User: The target is the flagellar assembly factor FliW from Clostridium.

Target sequence: MELISPIHGKIQYKKEEVITFKKGIPGCEEYKTYVIKEIEESPFKILQSVQNNELAFIIISPFYVIEDYEIKLSGEIIKNIKIENQKDVMIYSIVNVSSKVENITTNLRAPLVLNIKEKFGEQLIVDKDVYKIKHPLM

Starting nanobody, numbered sequentially along its chain: EVQLVESGGGLVQAGGSLRLSCVASGIGYDLLVSAWYRQPPGNERDWVATILLFYTSYADSVKGRFTVSRDNAKNTLYLQMNSLEPEDTATYYCWDNNLKIWGQGTLVTVSS

The predicted pose of the binder on its target:
């Protein structure tokens, strides 16, 4: 499988690497299938839509941003993305890019939770006011 | 209306160097998540390089010869092209991911 991502060029991927967000990602709900592209020597990754080549999210582990970051997964989410083992869970927060480097933020309030074995993902809301939608990365 | 404007293209002999610039017009805008592409004559547009915040990546055909950089004080994205080859002849475009726009392109011709 192959796509052209404007921000990275040619991306080759296998069907088993495709992650399905059954509910989509808020704001882009019609696009449900994504692949993750690693950036060499970078904590950032690209969450690339396979349905819309121009749609890509920049993501980072929230644990790189706040060391003691924690989330509690509801039984509903565990069922929806078919989590069977904690080792199969990956957490990412979306990076918000603005016109100036000092204004780059990441959304710690609404992380993406991925089952890397079953290849499902869902964005959830963390019920903790200390976690900001626009947490500075600088 | 924001536009991307590339400049610095021209005619250069093989082995030479050029530096391309890309500027977002109108307002000081850091090109934080952006890419360079090129379209050789009669061919499709090919990815050349990406800058993602503080990290860069390159197509294999240009790695070691081309360098992307950004000068936030000038709101300018650069592509430094060294050791140019005739196969580098193309119209070069910049793309900004946040704005979802392409520039108009700047022509680079590398003669043998």
């Amino acid at each position: 499988m192959e796509l052209i991502s404007p921000i990275h060029g040619k991306i080759q991927y296998k069907k088993e690497e495709v992650i399905t967000f059954k509910k989509g990602i808020p704001g882009c709900e019609e696009y449900k299938t994504y692949v993750i592209k690693e950036i060499e020597e970078s904590p950032f990754k690209i969450l690339q839509s396979v349905q819309n080549n121009e749609l890509a999210f920049i993501i980072i582990s929230p644990f790189y941003v706040i060391e003691d970051y924690e989330i509690k997964l509801s039984g509903e989410i565990i069922k929806n993305i078919k989590i069977e083992n904690q080792k199969d869970v990956m957490i990412y927060s979306i990076v918000n890019v603005s016109s100036k480097v000092e204004n780059i933020t990441t959304n710690l309030r609404a992380p993406l939770v991925l089952n890397i074995k079953e290849k499902f993902g869902e964005q959830l809301i963390v019920d903790k006011d200390v976690y900001k939608i626009k947490h500075p990365l600088m | 209306e924001v536009q991307l404007v590339e400049s610095g293209g021209g005619l250069v002999q093989a082995g030479g160097s050029l530096r391309l610039s890309c500027v977002a017009s109108g307002i000081g805008y850091d090109l934080l998540v952006s890419a360079w592409y090129r379209q050789p004559p009669g061919n499709e547009r090919d990815w050349v390089a990406t800058i993602l915040l503080f990290y860069t990546s390159y197509a294999d055909s240009v790695k070691g010869r081309f360098t992307v950089s950004r000068d936030n004080a000038k709101n300018t994205l650069y592509l430094q092209m060294n050791s140019l080859e005739p196969e580098d002849t193309a119209t070069y475009y910049c793309w900004d991911n946040n704005l979802k726009i392409w520039g108009q392109g700047t022509l680079v011709t590398v003669s043998s």

All structures and binding outcomes here are computed, not measured.

What does S57R do in the binder's CDR2?

Reply: S57 only grazes the target's H8, and the substitution is predicted to be harmless, with no real gain. Arginine rests against H8 and hydrogen-bonds to its backbone, but binder residues A35 and W95 lose contact with target I7. These changes may cancel out. The starting sequence remains the working design.

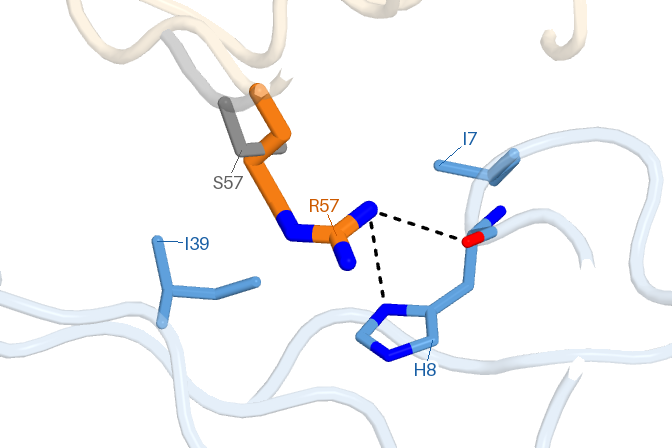
S57R is shown with the old side chain in gray, the new one in orange, and target residues I7, H8 and I39 in blue. Throughout, dashed lines are the polar contacts of just the one model drawn; the text goes by what most predictions agree on, which may be fewer bonds.

User: What about Y29W together with L32Y in CDR1?

Reply: Y29 lies against target S99, while L32 meets the hydrophobic target residues V97, V101 and I104. The pair is predicted to impair binding and is dropped. W29 still touches S99, and Y32 trades V97 for S98, hydrogen-bonding to its backbone. Despite gains elsewhere, including a salt bridge from binder K63 to target E40, the binder's V33, L52 and F54 lose some nonpolar contacts. The larger rings may disturb the fit, though neither can be blamed alone.

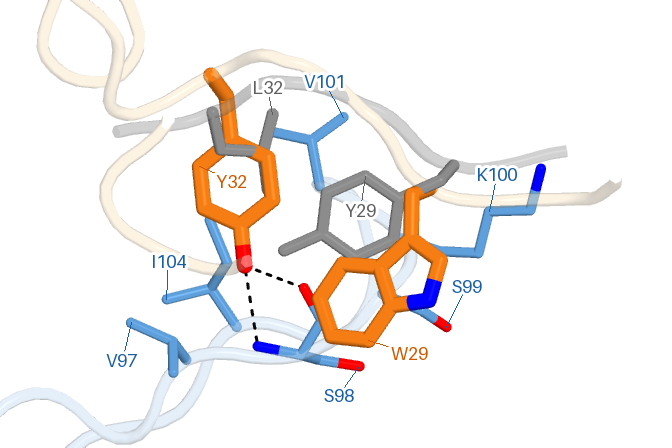
L32Y and Y29W appear with target residues V97, S98, S99, K100, V101 and I104.

User: How does L53N fare?

Reply: L53, in CDR2, sits against the target's F44 and I104. Predicted affinity decreases sharply, so leucine stays. The mutant cannot be placed reliably on the target, leaving no new contacts to interpret. A polar amide probably suits this greasy patch poorly, since burying it costs hydrogen bonds to water.

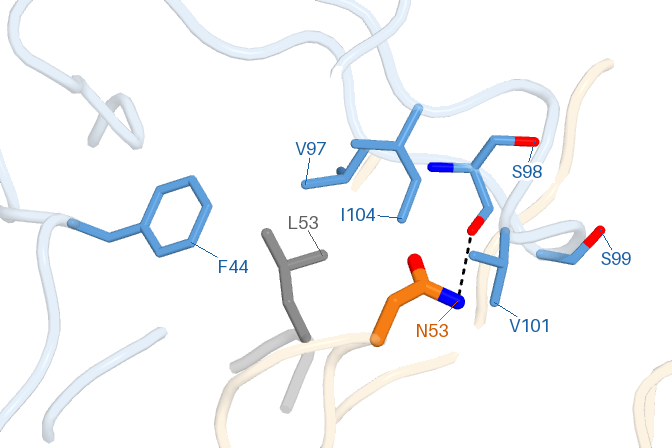
L53N is shown with target residues including F44, V97, V101 and I104.

User: And G28D combined with L53I?

Reply: G28, in CDR1, hardly reaches target K100, and L53 contacts the target's F44 and I104. This mutant is predicted to improve binding and becomes the working design. D28 leans on K100 and forms a salt bridge with it, while I53 keeps both hydrophobic partners. Either the charge pairing or isoleucine's different branching could be responsible, and this mutant does not separate them.

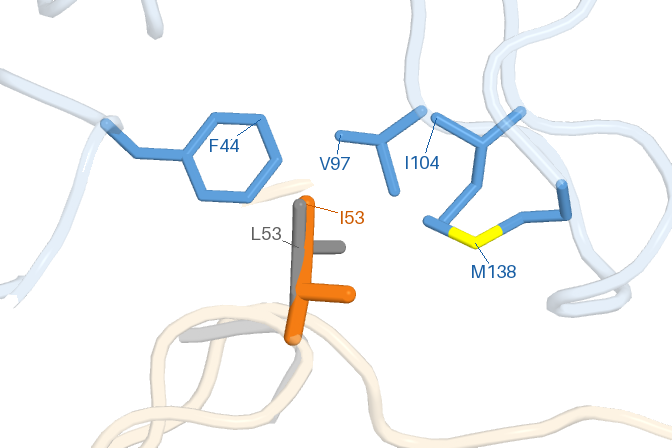
L53I appears beside target residues F44, V97, I104 and M138.

User: What happens with D28W and Y55N?

Reply: D28 holds that salt bridge to target K100, and Y55 in CDR2 lies along the target loop of E41, S42, P43 and F44. Together the substitutions are predicted to diminish binding greatly, and neither is kept. W28 merely brushes the target's S99 and K100. N55 hydrogen-bonds to S42 but leaves the rest of the loop uncovered. Either loss could contribute.

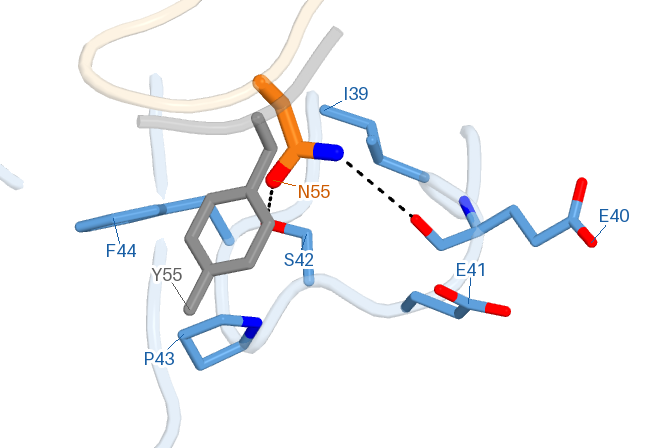
Y55N is shown against the target stretch from I39 to F44.

User: What does Y29H do on its own?

Reply: Y29 rests on target S99. Histidine at this CDR1 position is predicted to boost binding, so it joins G28D and L53I in the working design. H29 touches the same serine, and binder D28 loses its close packing against target K100 while keeping the salt bridge. The contacts do not explain the gain.

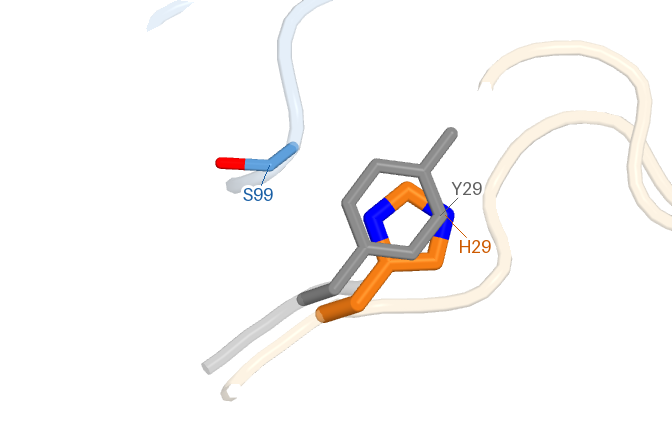
Y29H appears next to target residue S99.

User: How about T50S in CDR2?

Reply: T50 both presses against target I7 and hydrogen-bonds to its backbone. Serine is predicted to be very harmful and is rejected. It keeps the hydrogen bond but loses the packing, and the binder's framework residue Y37 loses a bond to the backbone of target G9. Serine lacks only threonine's methyl group, which suggests that this small nonpolar contact helps seat the binder.

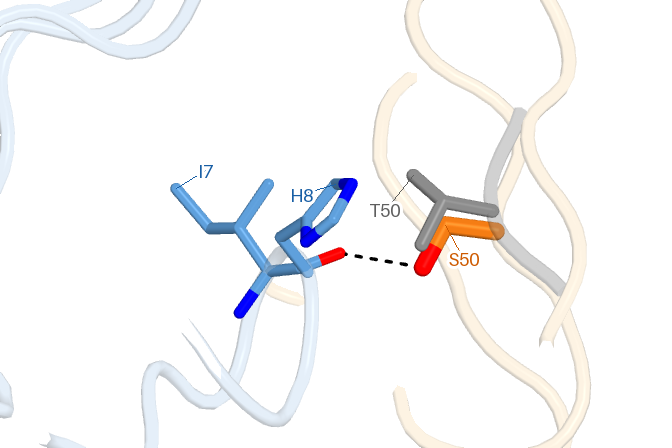
T50S is shown with target residues I7 and H8.

User: What is the prediction for F54P?

Reply: The ring of F54, in CDR2, contacts the target's V101 and M138. Proline is predicted to impair binding severely, so F54 stays. P54 makes no lasting contact with the target. Losing the hydrophobic ring is a likely cause, and proline's constrained backbone may also distort the loop.

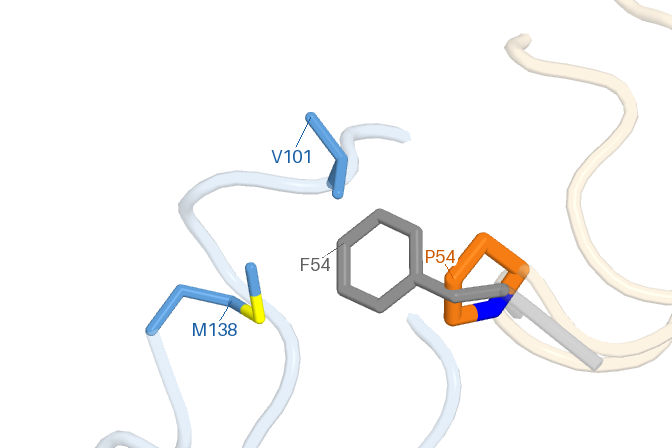
F54P appears with target residues V101 and M138.

User: And D28S?

Reply: In the working design, D28 forms a salt bridge with target K100. Predicted affinity is essentially unchanged, and D28 is retained. Serine scarcely reaches the lysine, so the salt bridge seems dispensable here. That hints that L53I mattered in the earlier gain, although Y29H has since changed the surroundings.

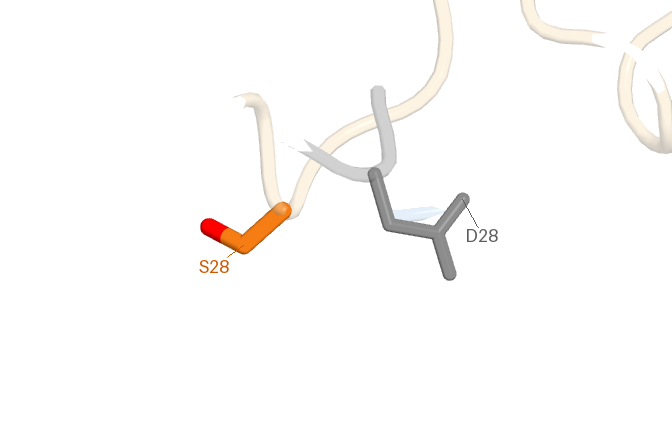
D28S is shown with the old binder laid onto the new pose and no target residue close enough to draw.

User: What does Y55H do?

Reply: Y55 spans the target loop from E41 to F44. Histidine is predicted to diminish binding and is not adopted. It hydrogen-bonds to the E41 backbone and still meets S42 and P43, but no longer reaches F44. The new bond apparently cannot make up for the smaller ring's reduced coverage.

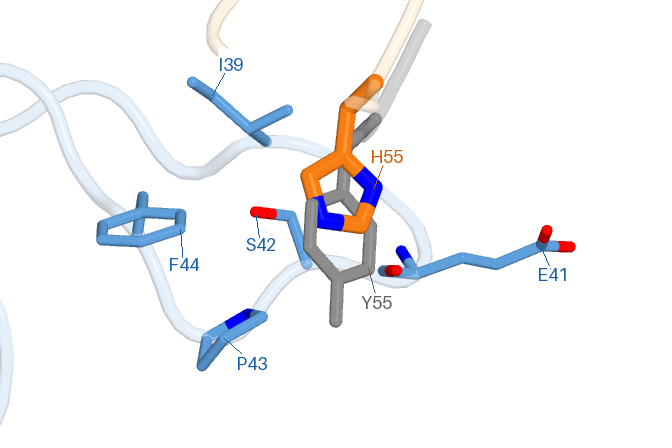
Y55H appears among target residues I39, E41, S42, P43 and F44.

User: And Y55M at the same position?

Reply: This again replaces the tyrosine lying along target E41 to F44. Predicted affinity decreases steeply, and Y55 stays. Methionine touches the target's I39, S42 and F44 but gives up E41 and P43. Hydrophobicity alone seems insufficient, and a broad, flat ring probably matches this loop better than a flexible chain does.

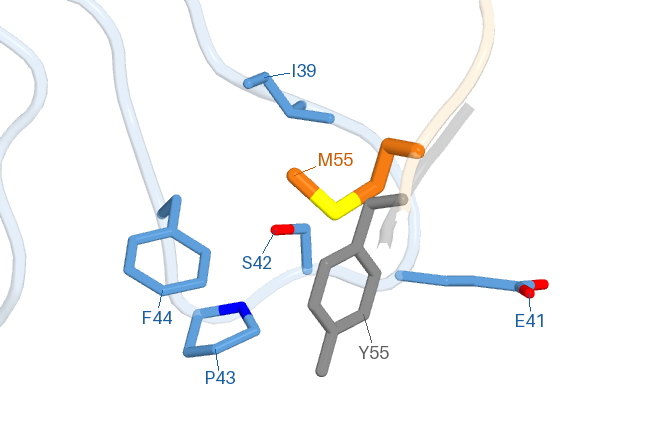
Y55M is shown with target I39 and the loop from E41 to F44.

User: How does T50Y compare with the working design?

Reply: T50 grips target I7 through packing and a bond to its backbone. Tyrosine is predicted to be harmful, so threonine remains. Y50 lies against the target's I7 and H8 without that hydrogen bond. Binder W47 picks up a bond to the I7 backbone, while binder Y37 loses its bond to target G9. The added contacts may compensate in part, which would fit a milder penalty than serine's.

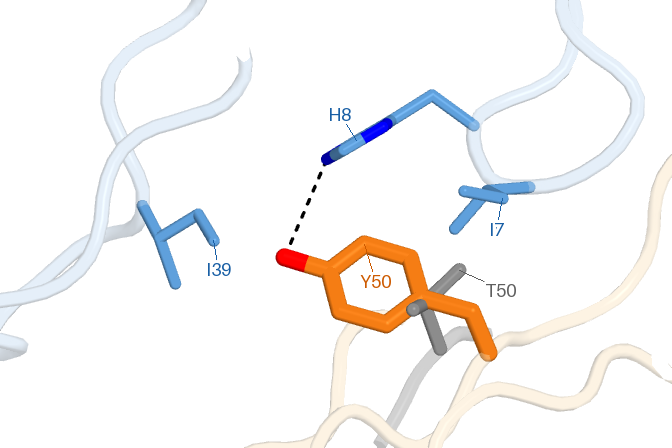
T50Y appears beside target residues I7, H8 and I39.

User: What about S57N?

Reply: In the current working design, S57 hydrogen-bonds to target H8. Asparagine is predicted to impair binding and is set aside. It makes only glancing contact with H8, and binder Y37 again loses its bond to target G9, although binder L52 gains contact with target I39. A looser hold on the strand carrying H8 and G9 is a plausible reason.

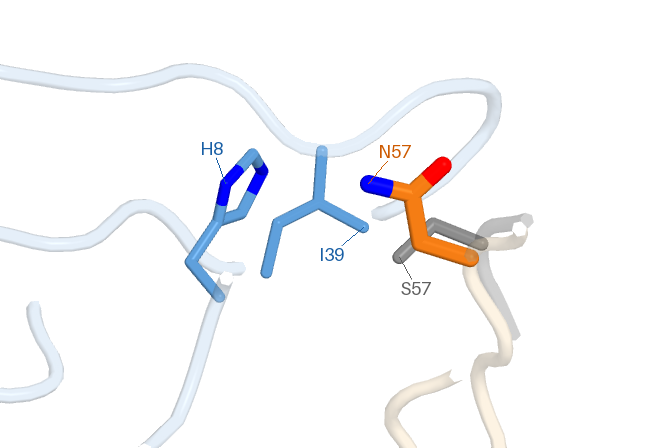
S57N is shown with target residues H8 and I39.

User: What happens when D30N and F54L come together?

Reply: D30, in CDR1, hydrogen-bonds to the target backbone at S99 and V101 and forms a salt bridge with target K100, close to the like-charged E102. F54 touches the target's V101 and M138. Predicted affinity decreases, and both substitutions are discarded. N30 keeps the hydrogen bonds and removes the charge repulsion but sacrifices the salt bridge, while L54 reaches only M138. The cost could come from either position.

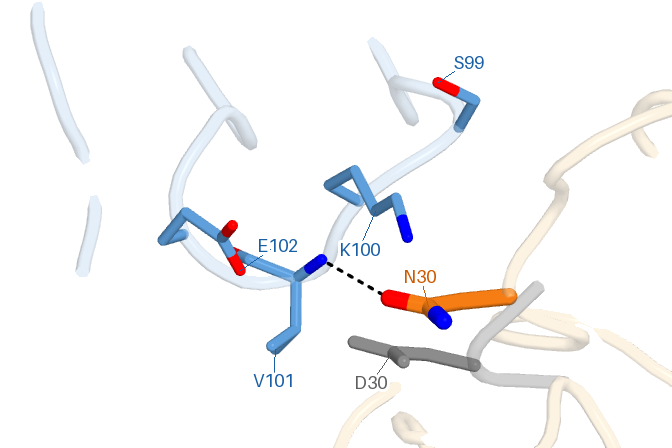
D30N appears with target residues S99, K100, V101 and E102.

User: And H29N with T50V?

Reply: H29 sits against target S99, and T50 contacts target I7 and bonds to its backbone. The combination is predicted to be highly harmful, leaving the working design unchanged. N29 only skims target S98. V50 still touches I7 but has no hydroxyl for the hydrogen bond. The links from binder Y37 to target G9 and from binder L52 to target I46 also disappear. The missing hydroxyl may matter, but its effect cannot be separated from that of H29N.

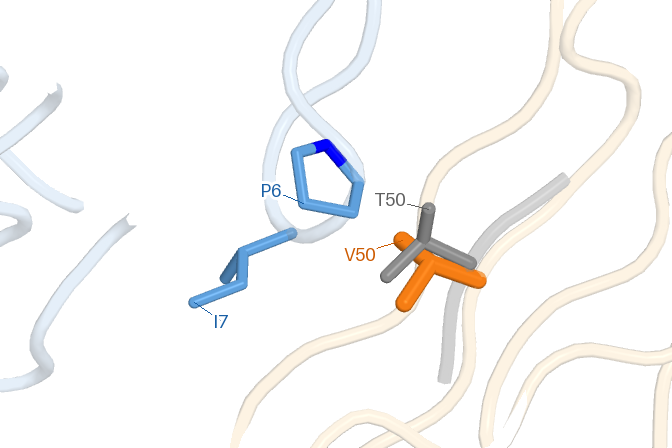
T50V is shown near target residues P6 and I7, with the old binder laid onto the new pose.

User: What does I53S do?

Reply: I53 nestles against the target's F44 and I104. Serine is predicted to diminish binding drastically, so isoleucine stays. As with asparagine here, no reliable bound arrangement emerges. Both results suggest that this patch needs a substantial nonpolar side chain.

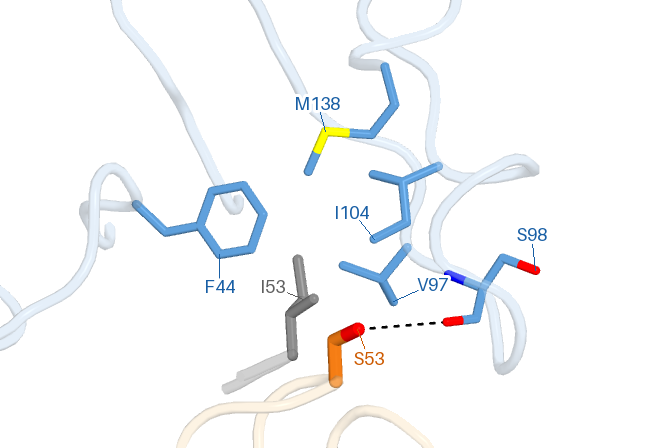
I53S appears with target residues F44, V97, S98, I104 and M138.

User: How about its CDR2 neighbor, with L52V?

Reply: L52 contacts the target's F44, I46 and I58. Valine is predicted to be harmless but brings no clear benefit, so leucine is kept. V52 retains I58 and meets target I39 in place of F44 and I46. Elsewhere, binder A35, W95 and N97 gain contacts with target I7, E54 and A56, respectively. Small adjustments across the interface may offset the shorter side chain.

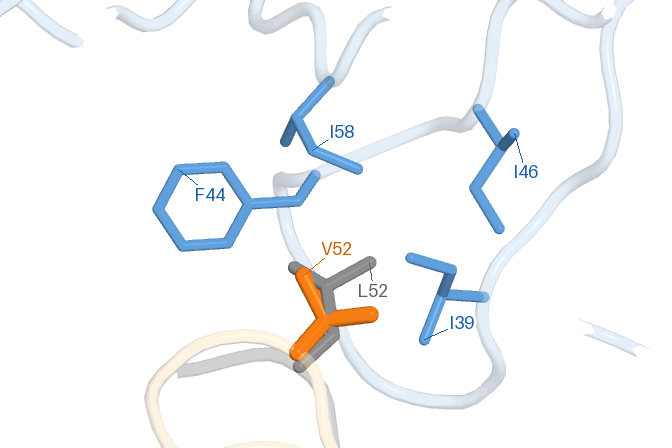
L52V is shown among target residues I39, F44, I46 and I58.

User: What is the prediction for S57E?

Reply: S57 contributes a hydrogen bond to target H8. Glutamate is predicted to improve binding and enters the working design. It keeps a bond to H8, lies against the target's H8, I39 and E40, and hydrogen-bonds to the E40 backbone. Bridging these two parts of the target probably outweighs the nearby negative charge of E40.

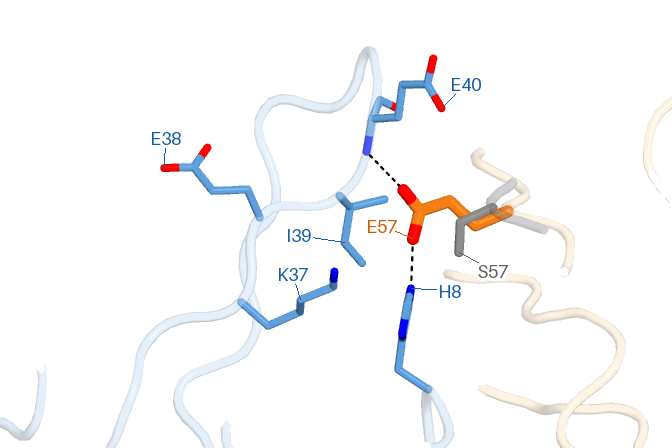
S57E appears with target residues H8, K37, E38, I39 and E40.

User: Which design comes out best overall?

Reply: It carries G28D, Y29H, L53I and S57E. Its predicted binding is far better than that of the starting nanobody, and its interface is modelled with confidence.

Final sequence: EVQLVESGGGLVQAGGSLRLSCVASGIDHDLLVSAWYRQPPGNERDWVATILIFYTEYADSVKGRFTVSRDNAKNTLYLQMNSLEPEDTATYYCWDNNLKIWGQGTLVTVSS

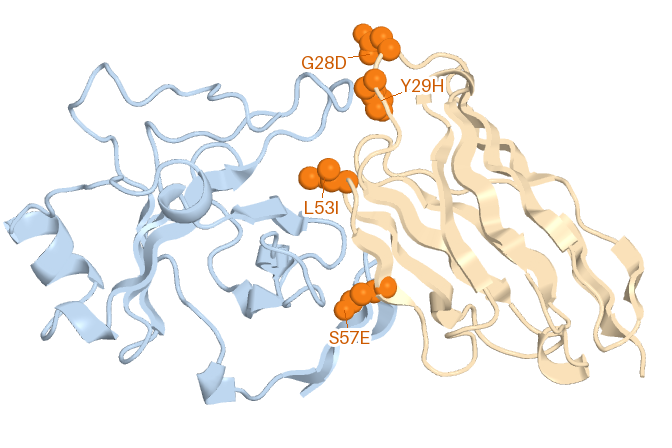
The whole final complex is shown with the target in pale blue, the binder in pale orange, and the side chains that differ from the start as orange spheres.

User: What does this target want from a binder?

Reply: The predictions favor a hydrophobic center in CDR2. Binder position 53 needs a branched nonpolar side chain such as isoleucine against the target's F44, V97 and I104. Phenylalanine at 54 covers target V101 and M138, and tyrosine at 55 spans the target loop from E41 to F44. Threonine at 50 suits target I7 by supplying both packing and a hydrogen bond to the backbone. Position 52 accepts leucine or valine.

Around that center, the predictions favor histidine at binder position 29 and glutamate at 57, where it reaches both H8 and E40 of the target. Position 28 tolerates serine, and its salt bridge is absent from the final model. The binder's D30 and L32 seem worth keeping, though each is changed only alongside another residue. Its V33, Y37, W47 and CDR3 also contact the target, but no mutant tests them.

The predictions argue against small polar residues at binder position 53, proline at 54, histidine or methionine at 55, asparagine at 57, and any residue at 50 that gives up either of threonine's two roles.